# Designing a minibinder against YhhY

This site on the putative acetyltransferase YhhY, from Candidatus Lokiarchaeota, poses a mixed chemical problem. A binder has to cover a large aromatic ring, accommodate acidic side chains on the same helix, and meet a neighbouring loop that is partly polar and partly hydrophobic. All structures here are computed, and every verdict on binding is a prediction from a modelled interface.

Target: MSKKIILKNGKEIYLRLIEKDDLEGIWSNFNEVVEEKIYLPVYTPVLNQWEKNSWYKDLIQINNFCIVAVDIKLSSPKKIVGQLTIEHTQWEAAKHVGILGIIVQKKYRNLGLGYFLIELGKEIAKERGKKKLILSTFDTNKQGIKLYKKCGFKIVGTYEKQYFINGNYVNEILMENRL

Starting binder, 75 residues: SRGEEIAKALKKERKILKEMAENPEATLDEGIDLVLGMAKRVLNEEEYAEYESLIKKNARSFEDISEISEKFYTR

Co-folded model of the target and the binder:
């Protein structure tokens, strides 16, 4: 499955499910966002190959999936410019619930990529039997919250002062989307 | 909470170390690198330095790494 989209700046991007050769690209993007130190509660990058491989092995063996955004004018690992994951909860009673994570490379933000990733993610999640998606984000992530609302997510709660980041407490905003 | 993040990290670490112990291509240095990388994400600088010293000094097997790590995080 591969879907071509055109971003607001005219760039052609292909959305598809992850392949094994994408691992360096997706972890490069994750680590870049970690280094920004404003979106994730993780302070140091993931570099160990056994950890990366274990993540991919779990993805294949558990009903999780990952969509990658590919700029075909770039080479690996830089061609992976965004990713979206839908992960299974640990509880059998909640197998119909998927946990959404999304990362868009800084240069590709605010160009519509996040919207297309989420909409395709919702489509595939429905095909895989999910009835609801959930996510959390920092209250300071105003653009992310706007995007999630545009994609049909609504706020269902807040954990106040959930994280201490760069000398400040931030709230964790909880959102859901009934598919 | 910090306790929940430590528990998550320890569970993930144990799973990967078990996989490595069952793989003849996995090396002790790779196991040490794994747990030091994970520790850096949850420990402050002072705690990390102590942890790194304990691991590098005492770990001679994947089982040693697991035992030292579990003891350190549950103290």
């Amino acid at each position: 499955m591969s879907k071509k989209i055109i971003l607001k700046n005219g760039k052609e991007i292909y959305l598809r499910l992850i392949e094994k050769d994408d691992l360096e690209g997706i972890w490069s993007n994750f680590n870049e966002v970690v280094e920004e130190k404003i979106y994730l509660p993780v302070y140091t990058p993931v570099l160990n190959q056994w950890e990366k491989n274990s993540w991919y092995k779990d993805l294949i063996q558990i009903n999780n999936f990952c969509i990658v955004a590919v700029d075909i004018k770039l080479s690996s690992p830089k061609k992976i410019v965004g990713q979206l994951t839908i992960e299974h909860t640990q509880w059998e009673a909640a197998k119909h619930v998927g946990i959404l994570g999304i990362i868009v490379q800084k240069k590709y933000r605010n160009l519509g990529l996040g919207y297309f990733l989420i909409e395709l993610g919702k489509e595939i999640a429905k095909e895989r039997g999910k009835k609801k998606l959930i996510l959390s984000t920092f209250d300071t992530n105003k653009q992310g919250i706007k995007l999630y609302k545009k994609c049909g997510f609504k706020i269902v709660g807040t954990y106040e002062k959930q994280y201490f980041i760069n000398g400040n407490y931030v709230n964790e905003i909880l959102m859901e989307n009934r598919l | 909470s910090r306790g929940e993040e430590i528990a998550k990290a320890l569970k993930k670490e144990r799973k990967i170390l078990k996989e490595m112990a069952e793989n003849p291509e996995a090396t002790l240095d790779e196991g040490i690198d794994l747990v030091l990388g994970m520790a850096k994400r949850v420990l402050n600088e002072e705690e990390y330095a102590e942890y790194e010293s304990l691991i590098k000094k005492n770990a001679r097997s994947f089982e040693d790494i697991s035992e030292i790590s579990e003891k350190f995080y549950t103290r």

At the start, the binder's Ile16, Met20, Asn23, Ala26 and Glu30 surround the target's Trp50. Binder Lys12 and Lys15 form salt bridges with target Glu51 and Asp58 respectively, and binder Arg41 reaches the target loop around Thr44. Every change is made in the binder, and each candidate is built on and compared with the reference, the best design so far.

## The target helix and its neighbouring loop

The I16L variant is predicted to bind less strongly. Ile16, in the binder's first helix, rests against the target's Trp50, Glu51 and Ser54, whereas the leucine candidate has no reliable pose. The two side chains are equal in size and both hydrophobic, so shape seems to matter here.

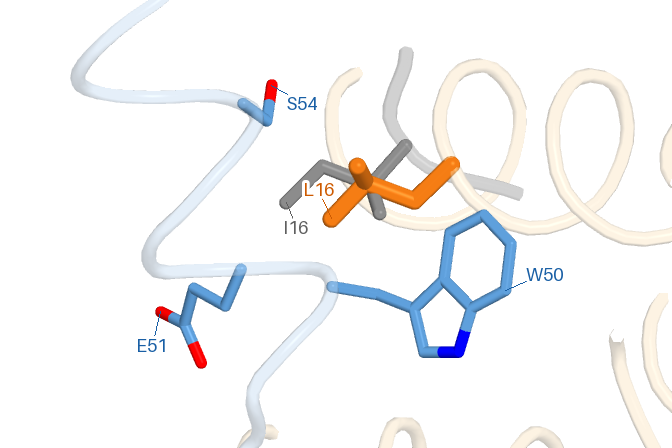
I16L beside target Trp50, Glu51 and Ser54, with the old side chain gray, the new one orange and the target's residues blue. These views use one predicted model apiece and draw its polar contacts as dashes; only those that persist from model to model count as bonds in the text.

Once R41Y is made, the predicted interaction is strengthened, and this candidate becomes the reference. In the second helix, arginine touches the target's Val42 and Thr44, hydrogen-bonds to the Pro45 backbone and pairs with Glu51. Tyrosine instead lies against Thr44 and Pro45, where a flat ring may suit the loop better than a flexible, charged chain. Binder Glu19 gains a hydrogen bond to target Ser54, while binder Glu30 and Asp33 lose theirs to target Asn48, and binder Lys40 leaves the loop.

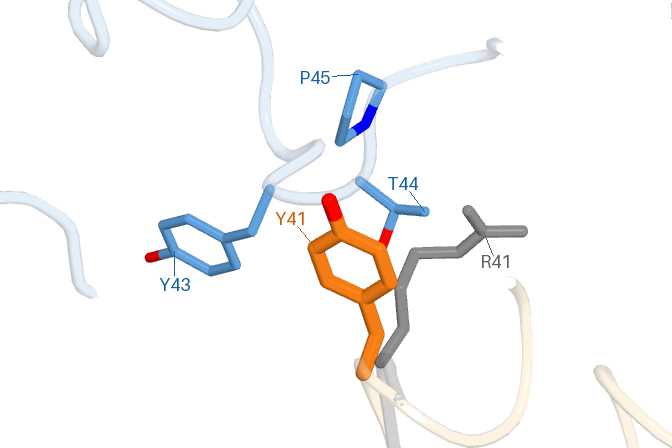
R41Y near target Tyr43, Thr44 and Pro45, with the old binder overlaid on the new pose.

## Around the target's Trp50

I16Q, A26P and E30L together give a much worse predicted binder. All three original residues touch the target's Trp50, and Glu30 also hydrogen-bonds to it. No dependable pose remains. Added polarity at 16, a stiffened loop at 26 or the missing hydrogen bond could each contribute.

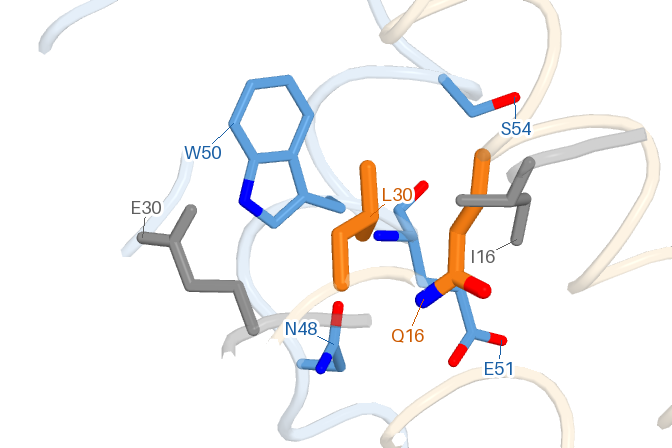
I16Q and E30L overlaid on the earlier pose, near target Asn48, Trp50, Glu51 and Ser54.

Calculations indicate that M20Y strongly disfavors complex formation. Met20, late in the first helix, lies against the target's Trp50, and with tyrosine the binder finds no convincing placement. A flexible methionine can plausibly mould itself to the indole where a rigid ring cannot.

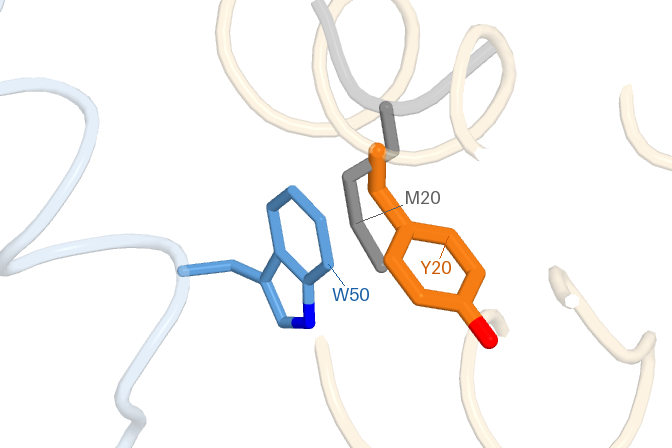
M20Y beside target Trp50.

The variant with I16V, M20E and E22R is expected to bind far less strongly. It shortens one of the side chains covering the target's Trp50 and puts a charge on another, while Glu22 has no steady contact to lose. The pose becomes uncertain, perhaps because the hydrophobic cover is thinned.

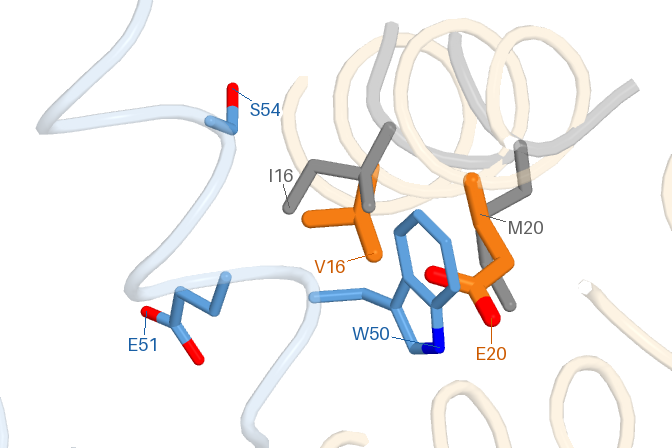
I16V and M20E overlaid on the earlier pose, near target Trp50, Glu51 and Ser54.

With I16Y, A26Y and Y41L, the modelled interaction is severely undermined and no clear pose emerges. Bulky rings replace smaller side chains at the target's Trp50, and the ring against its Thr44 and Pro45 is removed. Either disturbance could be responsible.

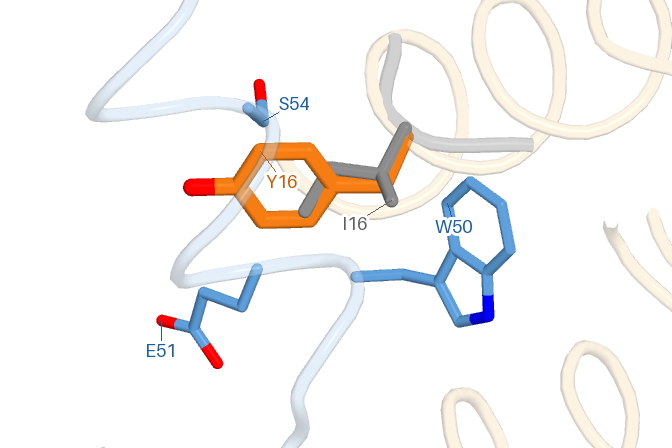
I16Y overlaid on the earlier pose, near target Trp50, Glu51 and Ser54.

## Charged positions in and around the interface

R14K brings essentially no change in predicted binding, and the reference stays. This first-helix position keeps its positive charge, and neither side chain makes steady contact with the target.

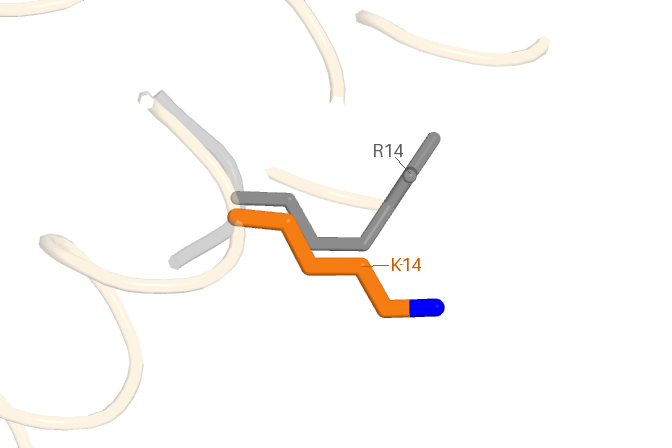
R14K, with no target residue close enough to draw.

K12R, I16N and Y41T are computed to weigh heavily against complex formation, leaving no trustworthy pose. Arginine could in principle keep Lys12's salt bridge to the target's Glu51. The smaller, polar residues at 16 and 41 are likelier culprits, since they offer less surface to the target's helix and loop, but none of these changes is isolated.

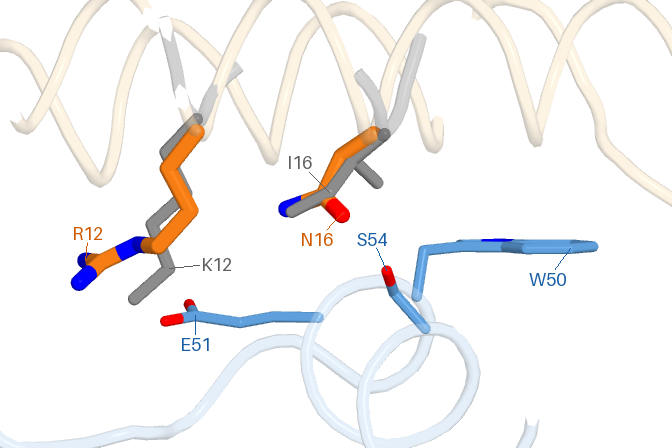
K12R and I16N overlaid on the earlier pose, near target Trp50, Glu51 and Ser54.

The K57R variant is predicted to bind about as strongly as the reference and is not carried forward. Neither lysine nor arginine at this third-helix position engages the target.

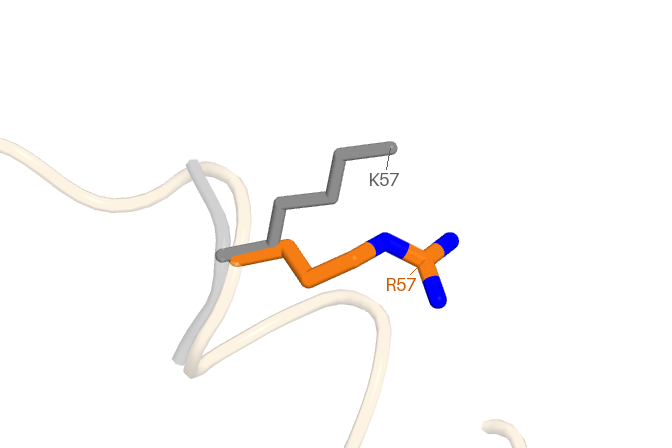
K57R, with no target residue close enough to draw.

Once K15W, E19Q and E30V are made, the predicted interaction is greatly weakened and the pose is unresolved. Tryptophan cannot reproduce Lys15's salt bridge to the target's Asp58, nor valine Glu30's hydrogen bond to its Trp50. Glu19 bonds to target Ser54 but sits near the like-charged Asp58, and any relief that neutral glutamine provides cannot be seen in this combination.

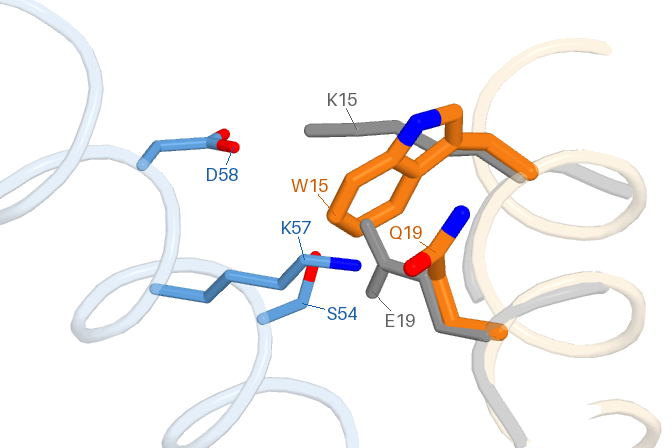
K15W and E19Q overlaid on the earlier pose, near target Ser54, Lys57 and Asp58.

## From Trp50 to the Val42–Thr44 loop of the target

R2G, A9Q and E30M make a better predicted binder and a new reference. Positions 2 and 9 have no steady target contact before or after. Met30 gives up the hydrogen bond to the target's Trp50 but still lies against the ring. Binder Met38 and Tyr41 now touch target Glu51, the tyrosine with a hydrogen bond, while binder Lys12 keeps its salt bridge there but loses its packing. A long, pliable nonpolar chain may suit the indole, although methionine is never tested alone, and leucine and valine at 30 appear only in poorly faring combinations.

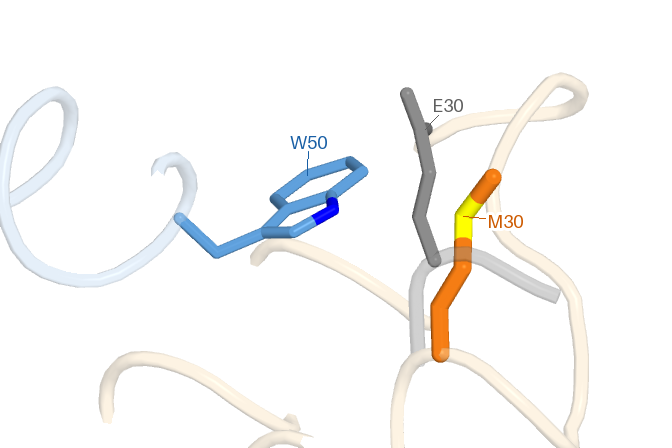
E30M beside target Trp50.

Calculations indicate that E13M, V42L and A49K favor complex formation, and all three are kept. Positions 13 and 49 remain without steady contact, while the longer Leu42 just brushes the target's Tyr43 and Thr44. The pose shifts: binder Glu5 meets Tyr43 and hydrogen-bonds to Thr44, binder Gln9 settles against Thr44, and binder Tyr41 leaves target Glu51. The gain may come from drawing the first helix onto the loop, though no single change can be credited.

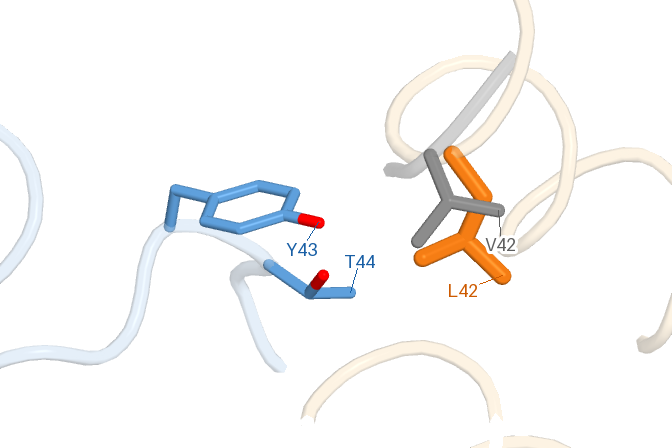
V42L near target Tyr43 and Thr44, with the old binder overlaid on the new pose.

The variant with K8L, R14K and D64E is expected to bind more strongly and takes over as the reference. Unlike lysine, Leu8 grazes the target's Val42, and binder Glu5 adds a hydrogen bond to the target's Tyr43 backbone. Positions 14 and 64 make no steady contact, and R14K alone was about neutral earlier. A nonpolar neighbour for the valine is therefore a plausible but unproven explanation.

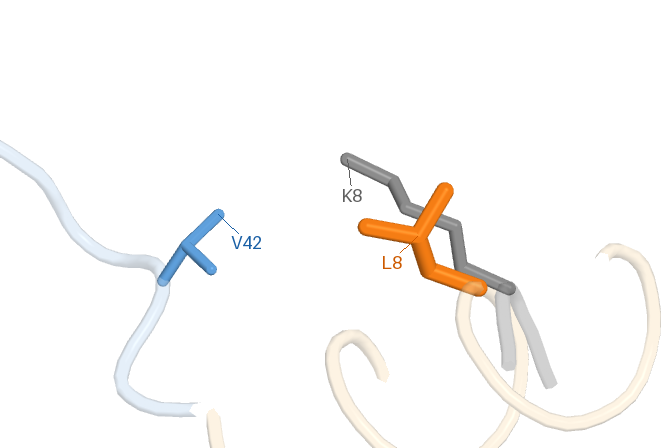
K8L beside target Val42.

## Both sides of the interface

With E19G, A26E and D33G, the modelled interaction is badly undermined and no firm pose is found. The changes remove Glu19's hydrogen bond to the target's Ser54 and Asp33's slight touch on its Asn48, and they place a charge beside its Trp50. Glycines may also loosen both binder helices.

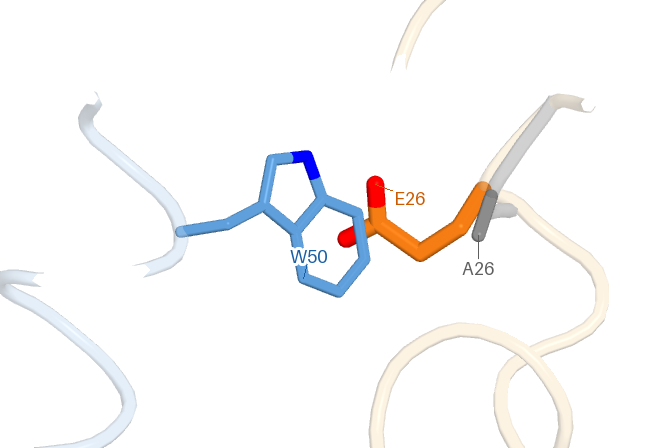
A26E overlaid on the earlier pose, beside target Trp50.

Y41R, S66E and K71E give a much worse predicted binder. Tyr41 covers the target's Thr44, Pro45 and Leu47, whereas arginine touches Val42 and Val46 and pairs with Glu51 in a shifted pose. Binder Asp33 and Lys40 regain their starting contacts, but binder Glu5 loses its hold on target Val42 and Tyr43. The fourth-helix changes make no steady contact, so suspicion falls on arginine, in line with the earlier single change at 41.

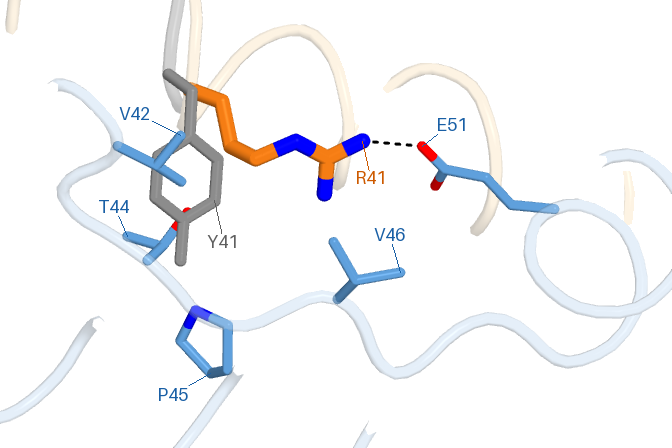
Y41R near target Val42, Thr44, Pro45, Val46 and Glu51, with the old binder overlaid on the new pose.

I16Y, D33H and L42V are computed to strongly disfavor the complex, and the binder has no settled pose. Asp33 and Leu42 have only marginal contacts, with the target's Asn48 and its Tyr43 and Thr44 respectively. Replacing Ile16 against the target helix is the likelier cause, though the other changes cannot be excluded.

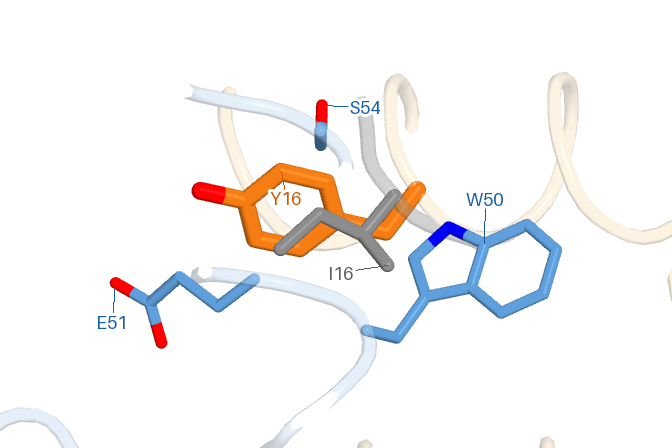
I16Y beside target Trp50, Glu51 and Ser54.

The variant with K15R, Y41R and L42Y is predicted to bind far less strongly. Arg15 retains lysine's bonds to the target's Ser54 and Asp58, but Tyr42 loses leucine's light touch on the loop. Arg41 again pairs with target Glu51 in a shifted pose, and binder Glu5 again comes away from target Val42 and Tyr43. The repetition suggests that this salt bridge does not repay the loop contacts lost.

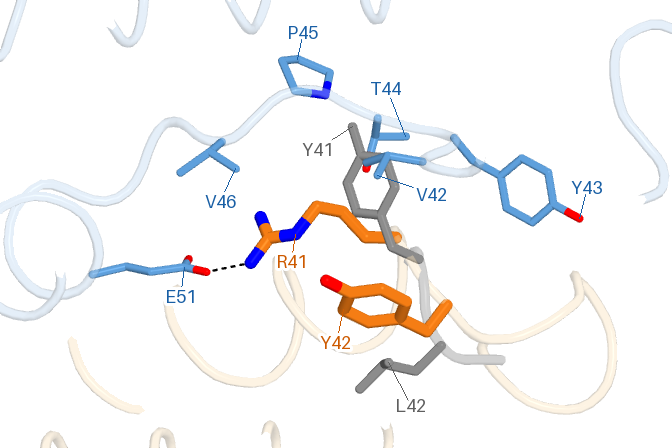
Y41R and L42Y near the target's Val42–Val46 loop and Glu51, with the old binder overlaid on the new pose.

## What the site asks of a binder

The best design carries R2G, K8L, A9Q, E13M, R14K, E30M, R41Y, V42L, A49K and D64E. It is predicted to bind far better than the start, with a confidently modelled interface.

Final binder: SGGEEIALQLKKMKKILKEMAENPEATLDMGIDLVLGMAKYLLNEEEYKEYESLIKKNARSFEEISEISEKFYTR

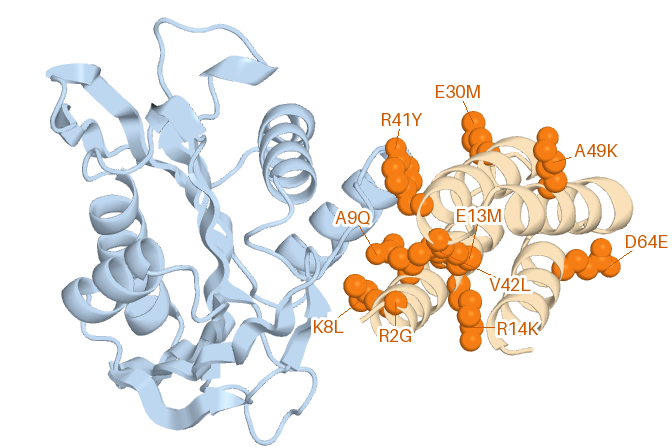
The whole final complex, with the target pale blue, the binder pale orange and side chains that differ from the start as orange spheres.

Around the target's Trp50, the predictions favor a close-fitting, mostly nonpolar cover of binder Ile16, Met20, Ala26 and Met30, edged by Asn23. Along the target loop, they favor an aromatic Tyr41 against Thr44, Pro45 and Leu47, with binder Glu5 supplying hydrogen bonds and Gln9, Leu8 and Leu42 nearby. Positive side chains at binder positions 12 and 15 complement the target's Glu51 and Asp58. Support is most direct for positions 16, 20 and 41, since the other interface changes were made in groups.

The predictions argue against replacing Ile16, even with leucine, against tyrosine at 20, and against trading the ring at 41 for arginine. Swapping lysine and arginine away from the interface is expected to achieve little.